Biochemist: A leucine juts from a helix of the RuvB-like helicase, amid an oily patch edged with charged residues. That patch is our target, and the binder is a nanobody.

The target sequence is MPMLEREIIKIRAQTEGISISEEALNHLGEIGTKTTLRYSVQLLTPANLLAKINGKDSIEKEHVEEISELFYDAKSSAKILADQQDKYMK

The starting nanobody is QVQLVESGGGLVQAGDSLRLSCAASGRTPNYPADGWFRQALGKEREFVAVIILIIDKPYYTDSVKGRFTISRDNAKNTVYLQMNSLKPEDTAVYYCARFTGGRLGGSNVVGLFDYWGQGTQVTVSS

Backbone model:
Amino acid sequence: MPMLEREIIKIRAQTEGISISEEALNHLGEIGTKTTLRYSVQLLTPANLLAKINGKDSIEKEHVEEISELFYDAKSSAKILADQQDKYMK
Amino acid sequence: QVQLVESGGGLVQAGDSLRLSCAASGRTPNYPADGWFRQALGKEREFVAVIILIIDKPYYTDSVKGRFTISRDNAKNTVYLQMNSLKPEDTAVYYCARFTGGRLGGSNVVGLFDYWGQGTQVTVSS
Repeated sequence: MPMLEREIIKIRAQTEGISISEEALNHLGEIGTKTTLRYSVQLLTPANLLAKINGKDSIEKEHVEEISELFYDAKSSAKILADQQDKYMK
Repeated sequence: QVQLVESGGGLVQAGDSLRLSCAASGRTPNYPADGWFRQALGKEREFVAVIILIIDKPYYTDSVKGRFTISRDNAKNTVYLQMNSLKPEDTAVYYCARFTGGRLGGSNVVGLFDYWGQGTQVTVSS
């Protein structure tokens, strides 16, 4: 199960031109099985940005860990942000 | 489409503070980040500060850590850069930029950002 999701995430990264280490890819696969594949794929974009601002060419495991750990906090707050966004857009 | 307009630049003395503002018009739902970049005369545009919105966490280049603070006011759709303890080496044109995730590949962080403001000059005299 993690190996299939890992390979799907790998293909997505390759398609987008994102370099990612083996350890980071394995970690994303694990996250995908515990949550959803869609959620895990969504982590690629911010993790790639974080790698670049740290001067790295590839996403490393620590970038995935930082984004995913804080994303759980943001996900629990995501309903609040969506409600506030609706108010601001009206 | 989003438009970004910087303001707050100027001429100051070393040790002074400035606050830059970046007003965004238009809507970009679920975009990953806003940032500040700078370009000194004869130099490449460089990363200064980025805020990753889904985790609400700022990141800074080493030379500005502890002196600069990036923040957002969601109600005003505005991004700020508070610049304290300014040094002559901070002299540059400062740009705000938005990363929407449309281009994920590239050699550096500058190439990821797809919307840019016009820039505002900050000059710090010794």

How should I read the results?

Structural biologist: The structures and binding outcomes are all computed predictions, and none has been measured. Numbering runs sequentially along each chain, with no antibody scheme. The leucine you mean is the target's Leu49. Mutations are always in the nanobody, and each mutant is built on, and compared with, the best design so far.

Biochemist: Take p.Ile52Arg + p.Tyr59Phe, in CDR2. Ile52 rests on the target's Leu49, while Tyr59 lies against its Leu50, Ile53 and Glu66 and hydrogen-bonds to that glutamate.

Structural biologist: This mutant ranks far worse, with no reliable placement on the target. Arginine brings charge to an oily spot and phenylalanine lacks the bonding hydroxyl, so either could be responsible.

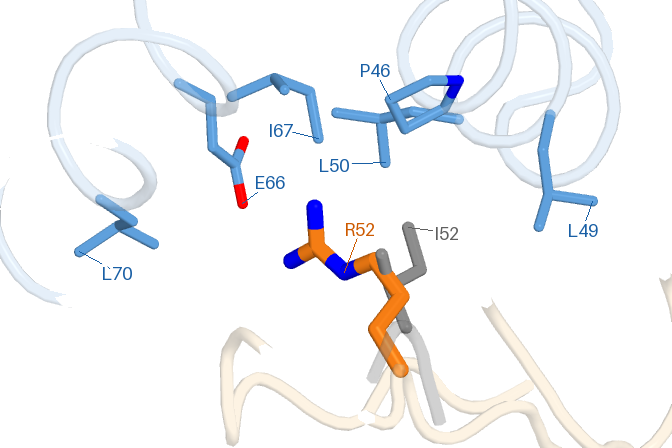
The p.Ile52Arg mutant laid onto the earlier pose near the target's Leu49, Leu50 and Ile67, with the old side chain gray, the new one orange and target residues blue. Each close-up shows one of several predicted models, with close polar atoms joined by dashes; the description keeps to bonds found in a majority of the models.

Biochemist: What about p.Leu104Ala, in CDR3? Leu104 touches the target's Glu16, Ile18 and Thr45, and its backbone hydrogen-bonds to Asn48.

Structural biologist: It is a better predicted binder and becomes the best design so far. Alanine only grazes the target's Glu16, so the contacts don't explain the gain. Perhaps a smaller side chain lets the loop settle more easily.

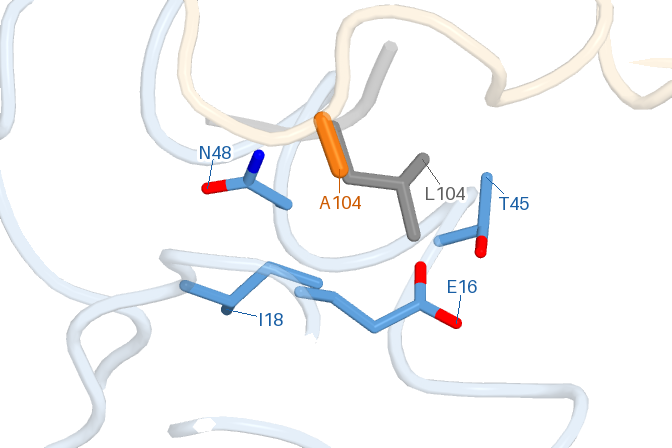
Position 104 in p.Leu104Ala, with the target's Glu16, Ile18, Thr45 and Asn48.

Biochemist: Val109, also in CDR3, sits against the target's Lys52 and Ile53. How does p.Val109Asp fare?

Structural biologist: Far worse in the ranking, and its pose is uncertain. Aspartate could in principle pair with the lysine, but shielding a charge from water beside an isoleucine probably costs more.

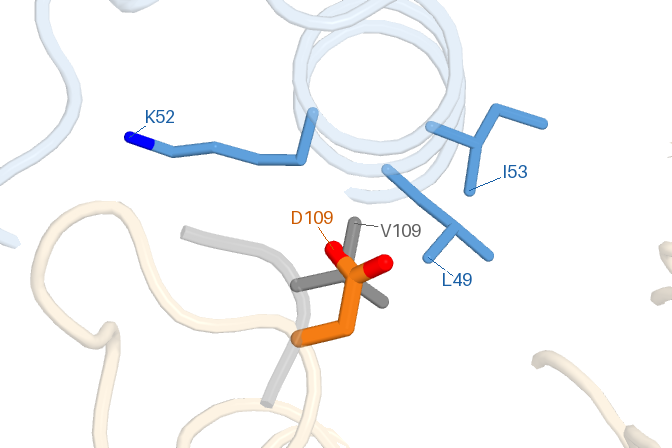
The p.Val109Asp site beside the target's Leu49, Lys52 and Ile53.

Biochemist: And p.Phe113Trp? That CDR3 phenylalanine leans on the target's Leu49.

Structural biologist: The result is a much poorer predicted binder. Tryptophan still reaches Leu49, but the nanobody's Ile52 loses that leucine and its Pro32 loses the target's Thr45. The larger ring may prop its neighbours away from the surface.

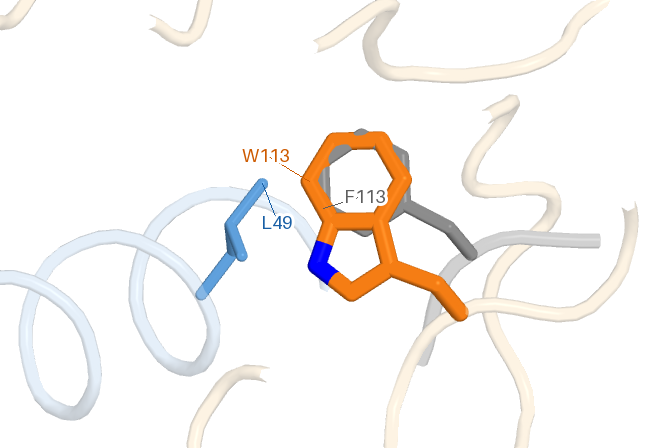
A close view of p.Phe113Trp and the target's Leu49.

Biochemist: Suppose leucine and phenylalanine trade places, in p.Leu112Phe + p.Phe113Leu. Both contact the target's Leu49, and Leu112 also meets its Lys52.

Structural biologist: The swap ranks far worse and yields no trustworthy complex. The composition is unchanged, which suggests that shape matters here as well as greasiness, though I can't separate the two mutations.

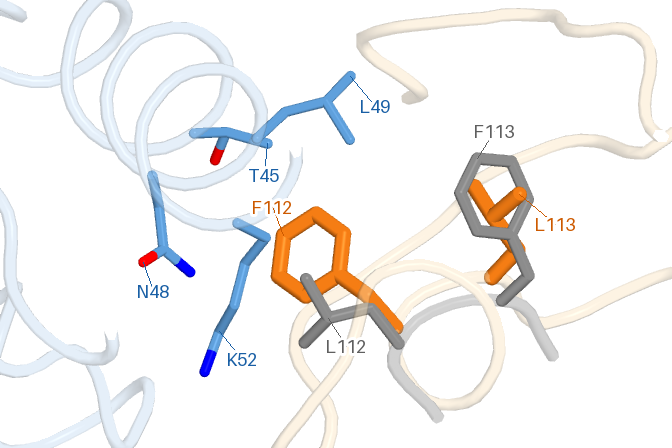
The p.Leu112Phe + p.Phe113Leu pair with the target's Thr45, Asn48, Leu49 and Lys52.

Biochemist: What does p.Tyr59Trp do to the position that covers the target's Leu50 and Ile53 and bonds to its Glu66?

Structural biologist: It makes a far poorer predicted binder, without a dependable pose. Tryptophan is wider and holds its hydrogen-bond donor elsewhere, so it probably cannot reproduce tyrosine's fit.

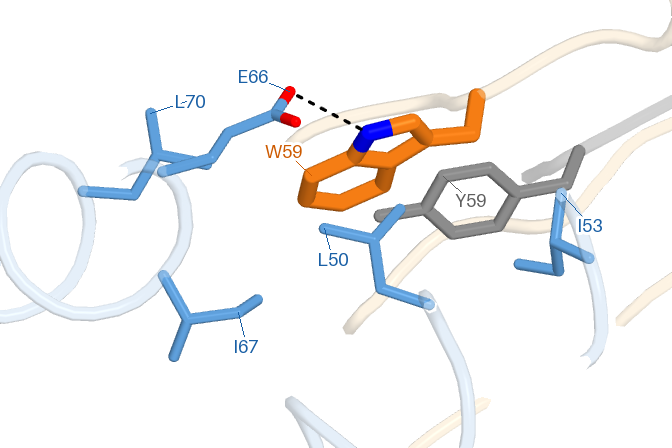
The p.Tyr59Trp site among the target's Leu50, Ile53, Glu66, Ile67 and Leu70.

Biochemist: Asn108, in CDR3, just brushes the target's Lys52. What happens with p.Asn108Val?

Structural biologist: That one ranks worse. Valine keeps no consistent hold on the target, and the nanobody's Pro32 comes off the target's Thr45. Asparagine can adopt backbone angles that valine resists, so the loop's shape may be affected.

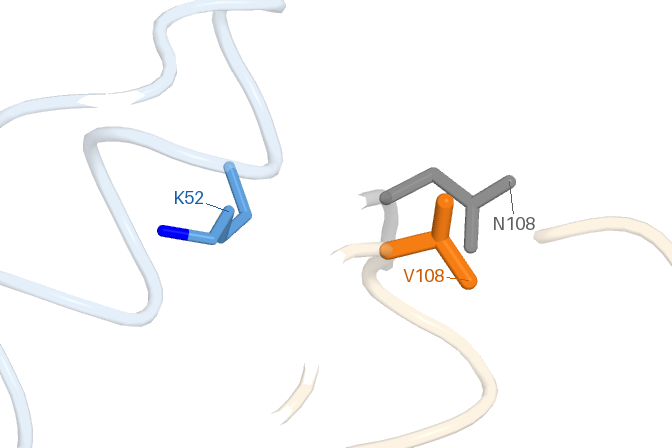
Position 108 in p.Asn108Val, next to the target's Lys52.

Biochemist: Consider p.Tyr59Lys, which puts a positive charge where the ring meets the target's Leu50, Ile53 and Glu66.

Structural biologist: It ranks far worse. Lysine forms a salt bridge with Glu66 and touches Leu50, but gives up Ile53. The nanobody's Val109 also loses Ile53, its Ile52 slides from the target's Leu49 to Leu50, and its Lys57 presses closer to Glu66. The charge pair apparently cannot make up for the disturbed hydrophobic packing.

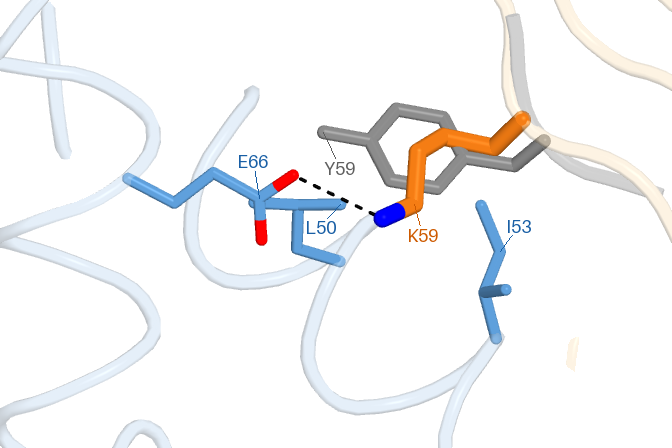
The p.Tyr59Lys mutation with the target's Leu50, Ile53 and Glu66.

Biochemist: How about p.Tyr59Ser + p.Phe99Leu? That changes the same tyrosine along with CDR3's Phe99, which lies on the target's Thr45 and Leu49.

Structural biologist: Together they give a poorer predicted binder. Leucine keeps both of Phe99's partners, whereas serine merely skims the target's Ile53. The missing tyrosine ring is a plausible cause, but the pair doesn't isolate it.

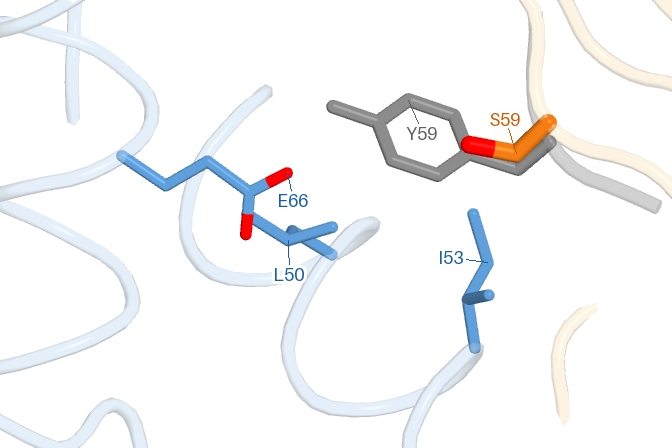
The p.Tyr59Ser mutation beside the target's Leu50, Ile53 and Glu66.

Biochemist: In the best design so far, CDR2's Ile54 lightly touches the target's Leu43, Pro46 and Ile67. What comes of p.Ile54Phe?

Structural biologist: A much poorer predicted binder. The ring lies against the target's Phe71, while the nanobody's Pro32 and Ile52 lose Thr45 and Leu49, respectively. Accommodating it seems to draw the nanobody off the central helix.

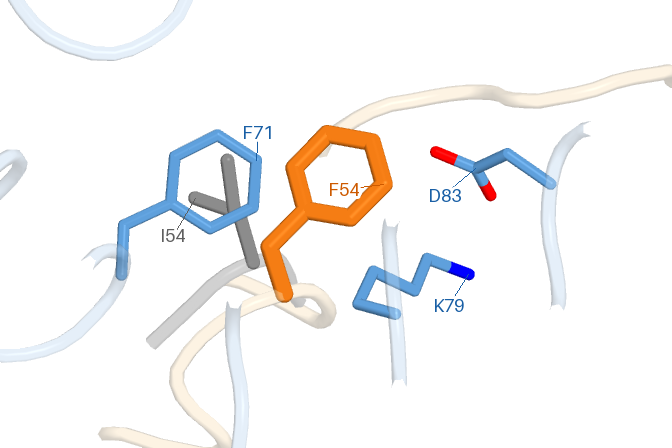
The old binder laid onto the p.Ile54Phe pose, near the target's Phe71, Lys79 and Asp83.

Biochemist: Take p.Asp56Asn + p.Ser107Arg. Asp56, in CDR2, has no lasting contact with the target, and Ser107, in CDR3, only grazes its Lys52.

Structural biologist: This mutant ranks better, so both mutations join Ala104 in the best design so far. Asn56 stays clear of the target and Arg107 still just grazes Lys52, leaving the contacts uninformative. A more positive nanobody might suit the glutamates around the site, but neither mutation can be credited alone.

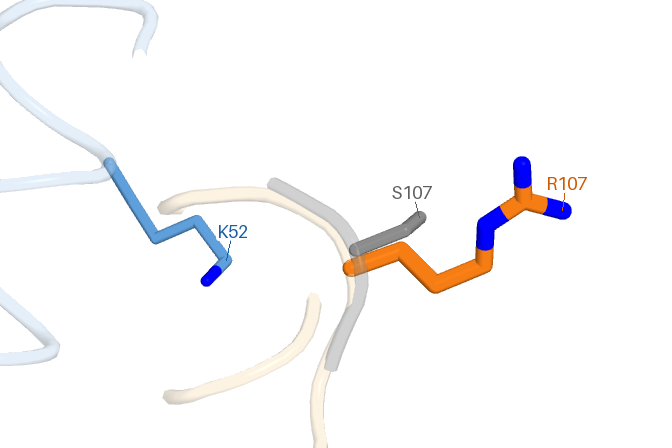
The p.Ser107Arg mutation next to the target's Lys52.

Biochemist: Gly101, in CDR3, makes faint contact with the target's Thr45. What does p.Gly101Ile give?

Structural biologist: It ranks far worse, and isoleucine finds no stable partner on the target. The loop may need glycine's flexibility or small size, although the contacts don't settle that.

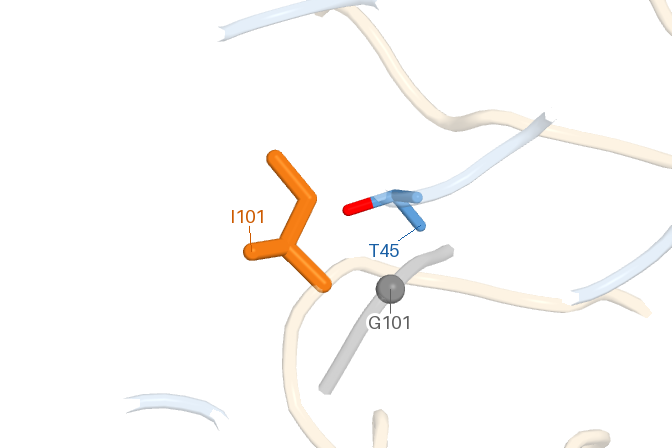
A close view of p.Gly101Ile and the target's Thr45.

Biochemist: What about p.Tyr59Lys with Asn56 and Arg107 in place? The tyrosine still contacts the target's Leu50, Ile53 and Glu66.

Structural biologist: Again it is a far poorer predicted binder. The salt bridge to Glu66 and the Leu50 contact return, but position 59 loses Ile53 and the nanobody's Ile52 loses the target's Leu49. That supports the idea that a slender chain cannot fill in for the ring.

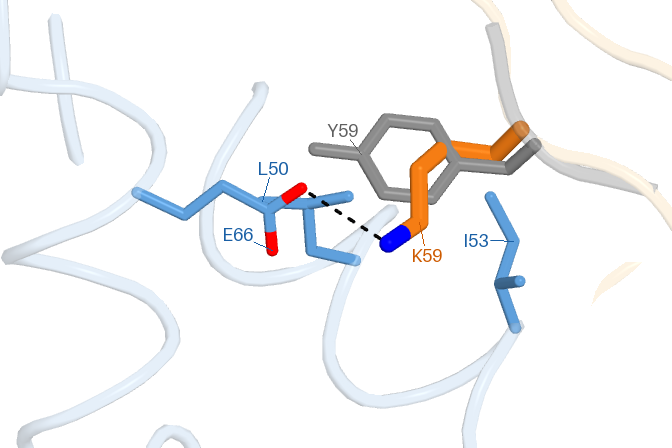
The p.Tyr59Lys mutation in this background, with the target's Leu50, Ile53 and Glu66.

Biochemist: And p.Ile52Thr + p.Tyr59Lys? Alongside those tyrosine contacts, Ile52 now touches the target's Leu49 and Ile67.

Structural biologist: The pair ranks far worse and cannot be placed with any certainty. Threonine is smaller and more polar, so it may weaken the oily contact, but the lysine alone already causes a large drop.

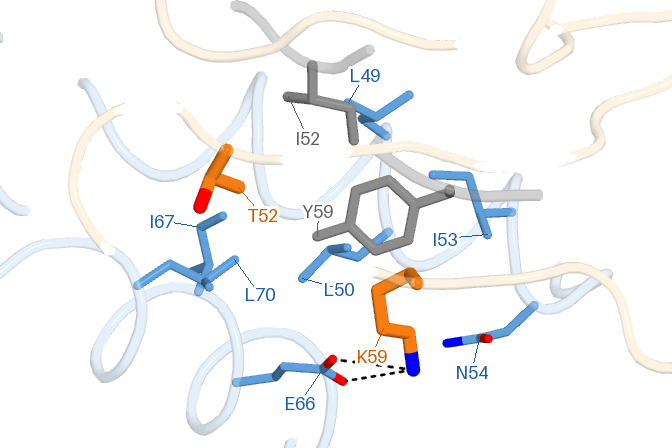
The p.Ile52Thr + p.Tyr59Lys pair among the target's Leu49, Leu50, Ile53, Glu66 and Ile67.

Biochemist: How does p.Ile54Asn fare, replacing the isoleucine that skims the target's Leu43, Pro46 and Ile67?

Structural biologist: It is a much poorer predicted binder. The nanobody shifts, bringing asparagine against the target's Phe71. Its Ile52 loses Leu49 and Ile67, and its Ile55 loses Ile67 too. Given the phenylalanine result, a compact hydrophobic side chain here probably helps seat CDR2, however light its own contacts.

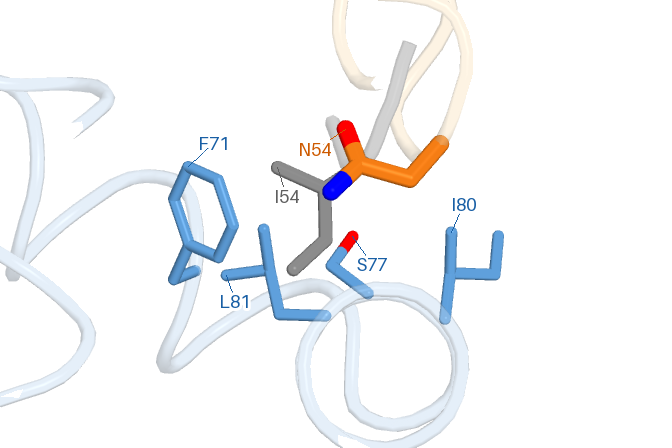
The old binder laid onto the p.Ile54Asn pose, near the target's Phe71, Ser77, Ile80 and Leu81.

Biochemist: With p.Phe113Tyr, the ring on the target's Leu49 gains a hydroxyl. What follows?

Structural biologist: The mutant ranks far worse, and no convincing pose emerges. Like the tryptophan result, this suggests a snug, nonpolar space with little tolerance for extra bulk or a polar group.

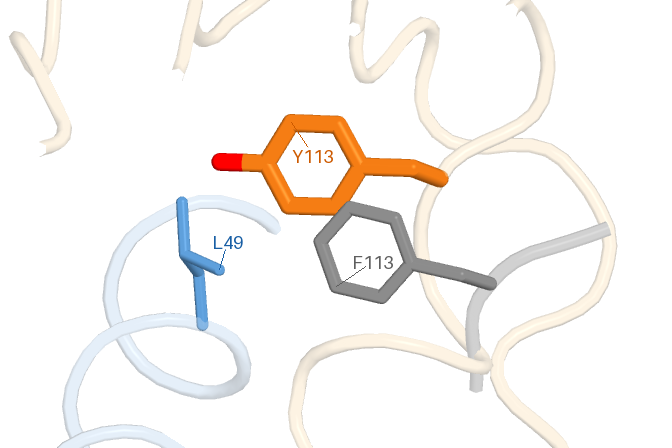
The p.Phe113Tyr site with the target's Leu49.

Biochemist: In CDR1, Pro32 rests against the target's Thr45. What about p.Pro32Gln?

Structural biologist: That is a better predicted binder, and it becomes the best design so far. Glutamine hydrogen-bonds to Thr45, and the nanobody's Ala104 now sits properly against the target's Glu16. An amide can engage threonine in a way that proline's ring cannot, which likely contributes.

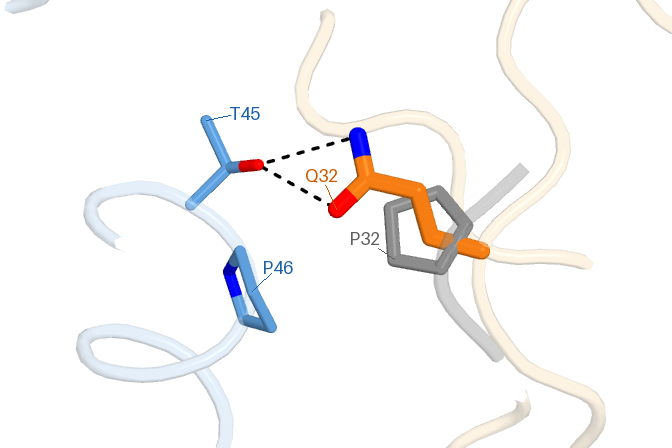
The p.Pro32Gln mutation beside the target's Thr45 and Pro46.

Biochemist: Asn30, also in CDR1, makes no persistent contact with the target. Does p.Asn30Asp change anything?

Structural biologist: It ranks about the same and is not kept. Aspartate finds no regular partner either, so the added charge probably stays in water.

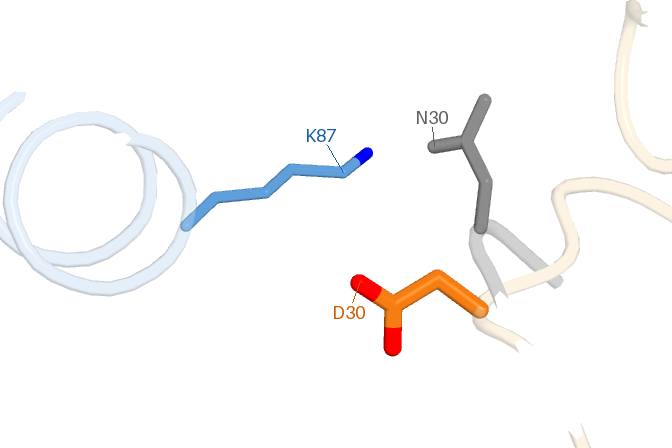
The old binder laid onto the p.Asn30Asp pose, with the target's Lys87.

Biochemist: Which design comes out best overall?

Structural biologist: The one carrying p.Pro32Gln + p.Asp56Asn + p.Leu104Ala + p.Ser107Arg. It ranks far better than the start, and its interface is predicted with confidence.

Its sequence is QVQLVESGGGLVQAGDSLRLSCAASGRTPNYQADGWFRQALGKEREFVAVIILIINKPYYTDSVKGRFTISRDNAKNTVYLQMNSLKPEDTAVYYCARFTGGRAGGRNVVGLFDYWGQGTQVTVSS

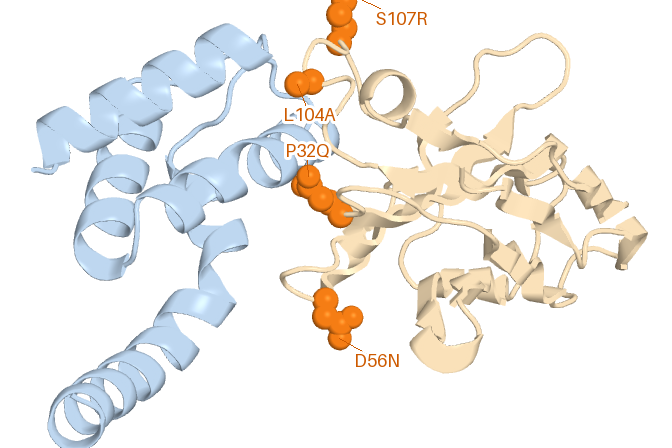
The whole final complex, with the target pale blue, the nanobody pale orange and the side chains that differ from the start as orange spheres.

Biochemist: So what does this target want from a binder?

Structural biologist: The predictions favor closely fitted hydrophobic side chains over its helical patch. The nanobody's Ile52, Phe99, Leu112 and Phe113 surround the target's Leu49. Val109 and the framework's Phe47 join Val50 over the target's Ile53, while the nanobody's Ile54 meets Pro46 and its Ile55 covers Ile67 and Leu70. At position 59 they favor tyrosine, with a ring for the target's Leu50 and Ile53 and a hydroxyl for its Glu66.

Polar groups suit the rim, where the nanobody's Gln32 bonds to the target's Thr45 and its Lys57 forms salt bridges with Glu66 and Glu69. The predictions also favor alanine at 104, glycine at 101, asparagine at 108, and Asn56 with Arg107 as a pair. They argue against larger rings at 54, 59 or 113, polar replacements at 54, 109 or 113, and trading the tyrosine's packing for a salt bridge.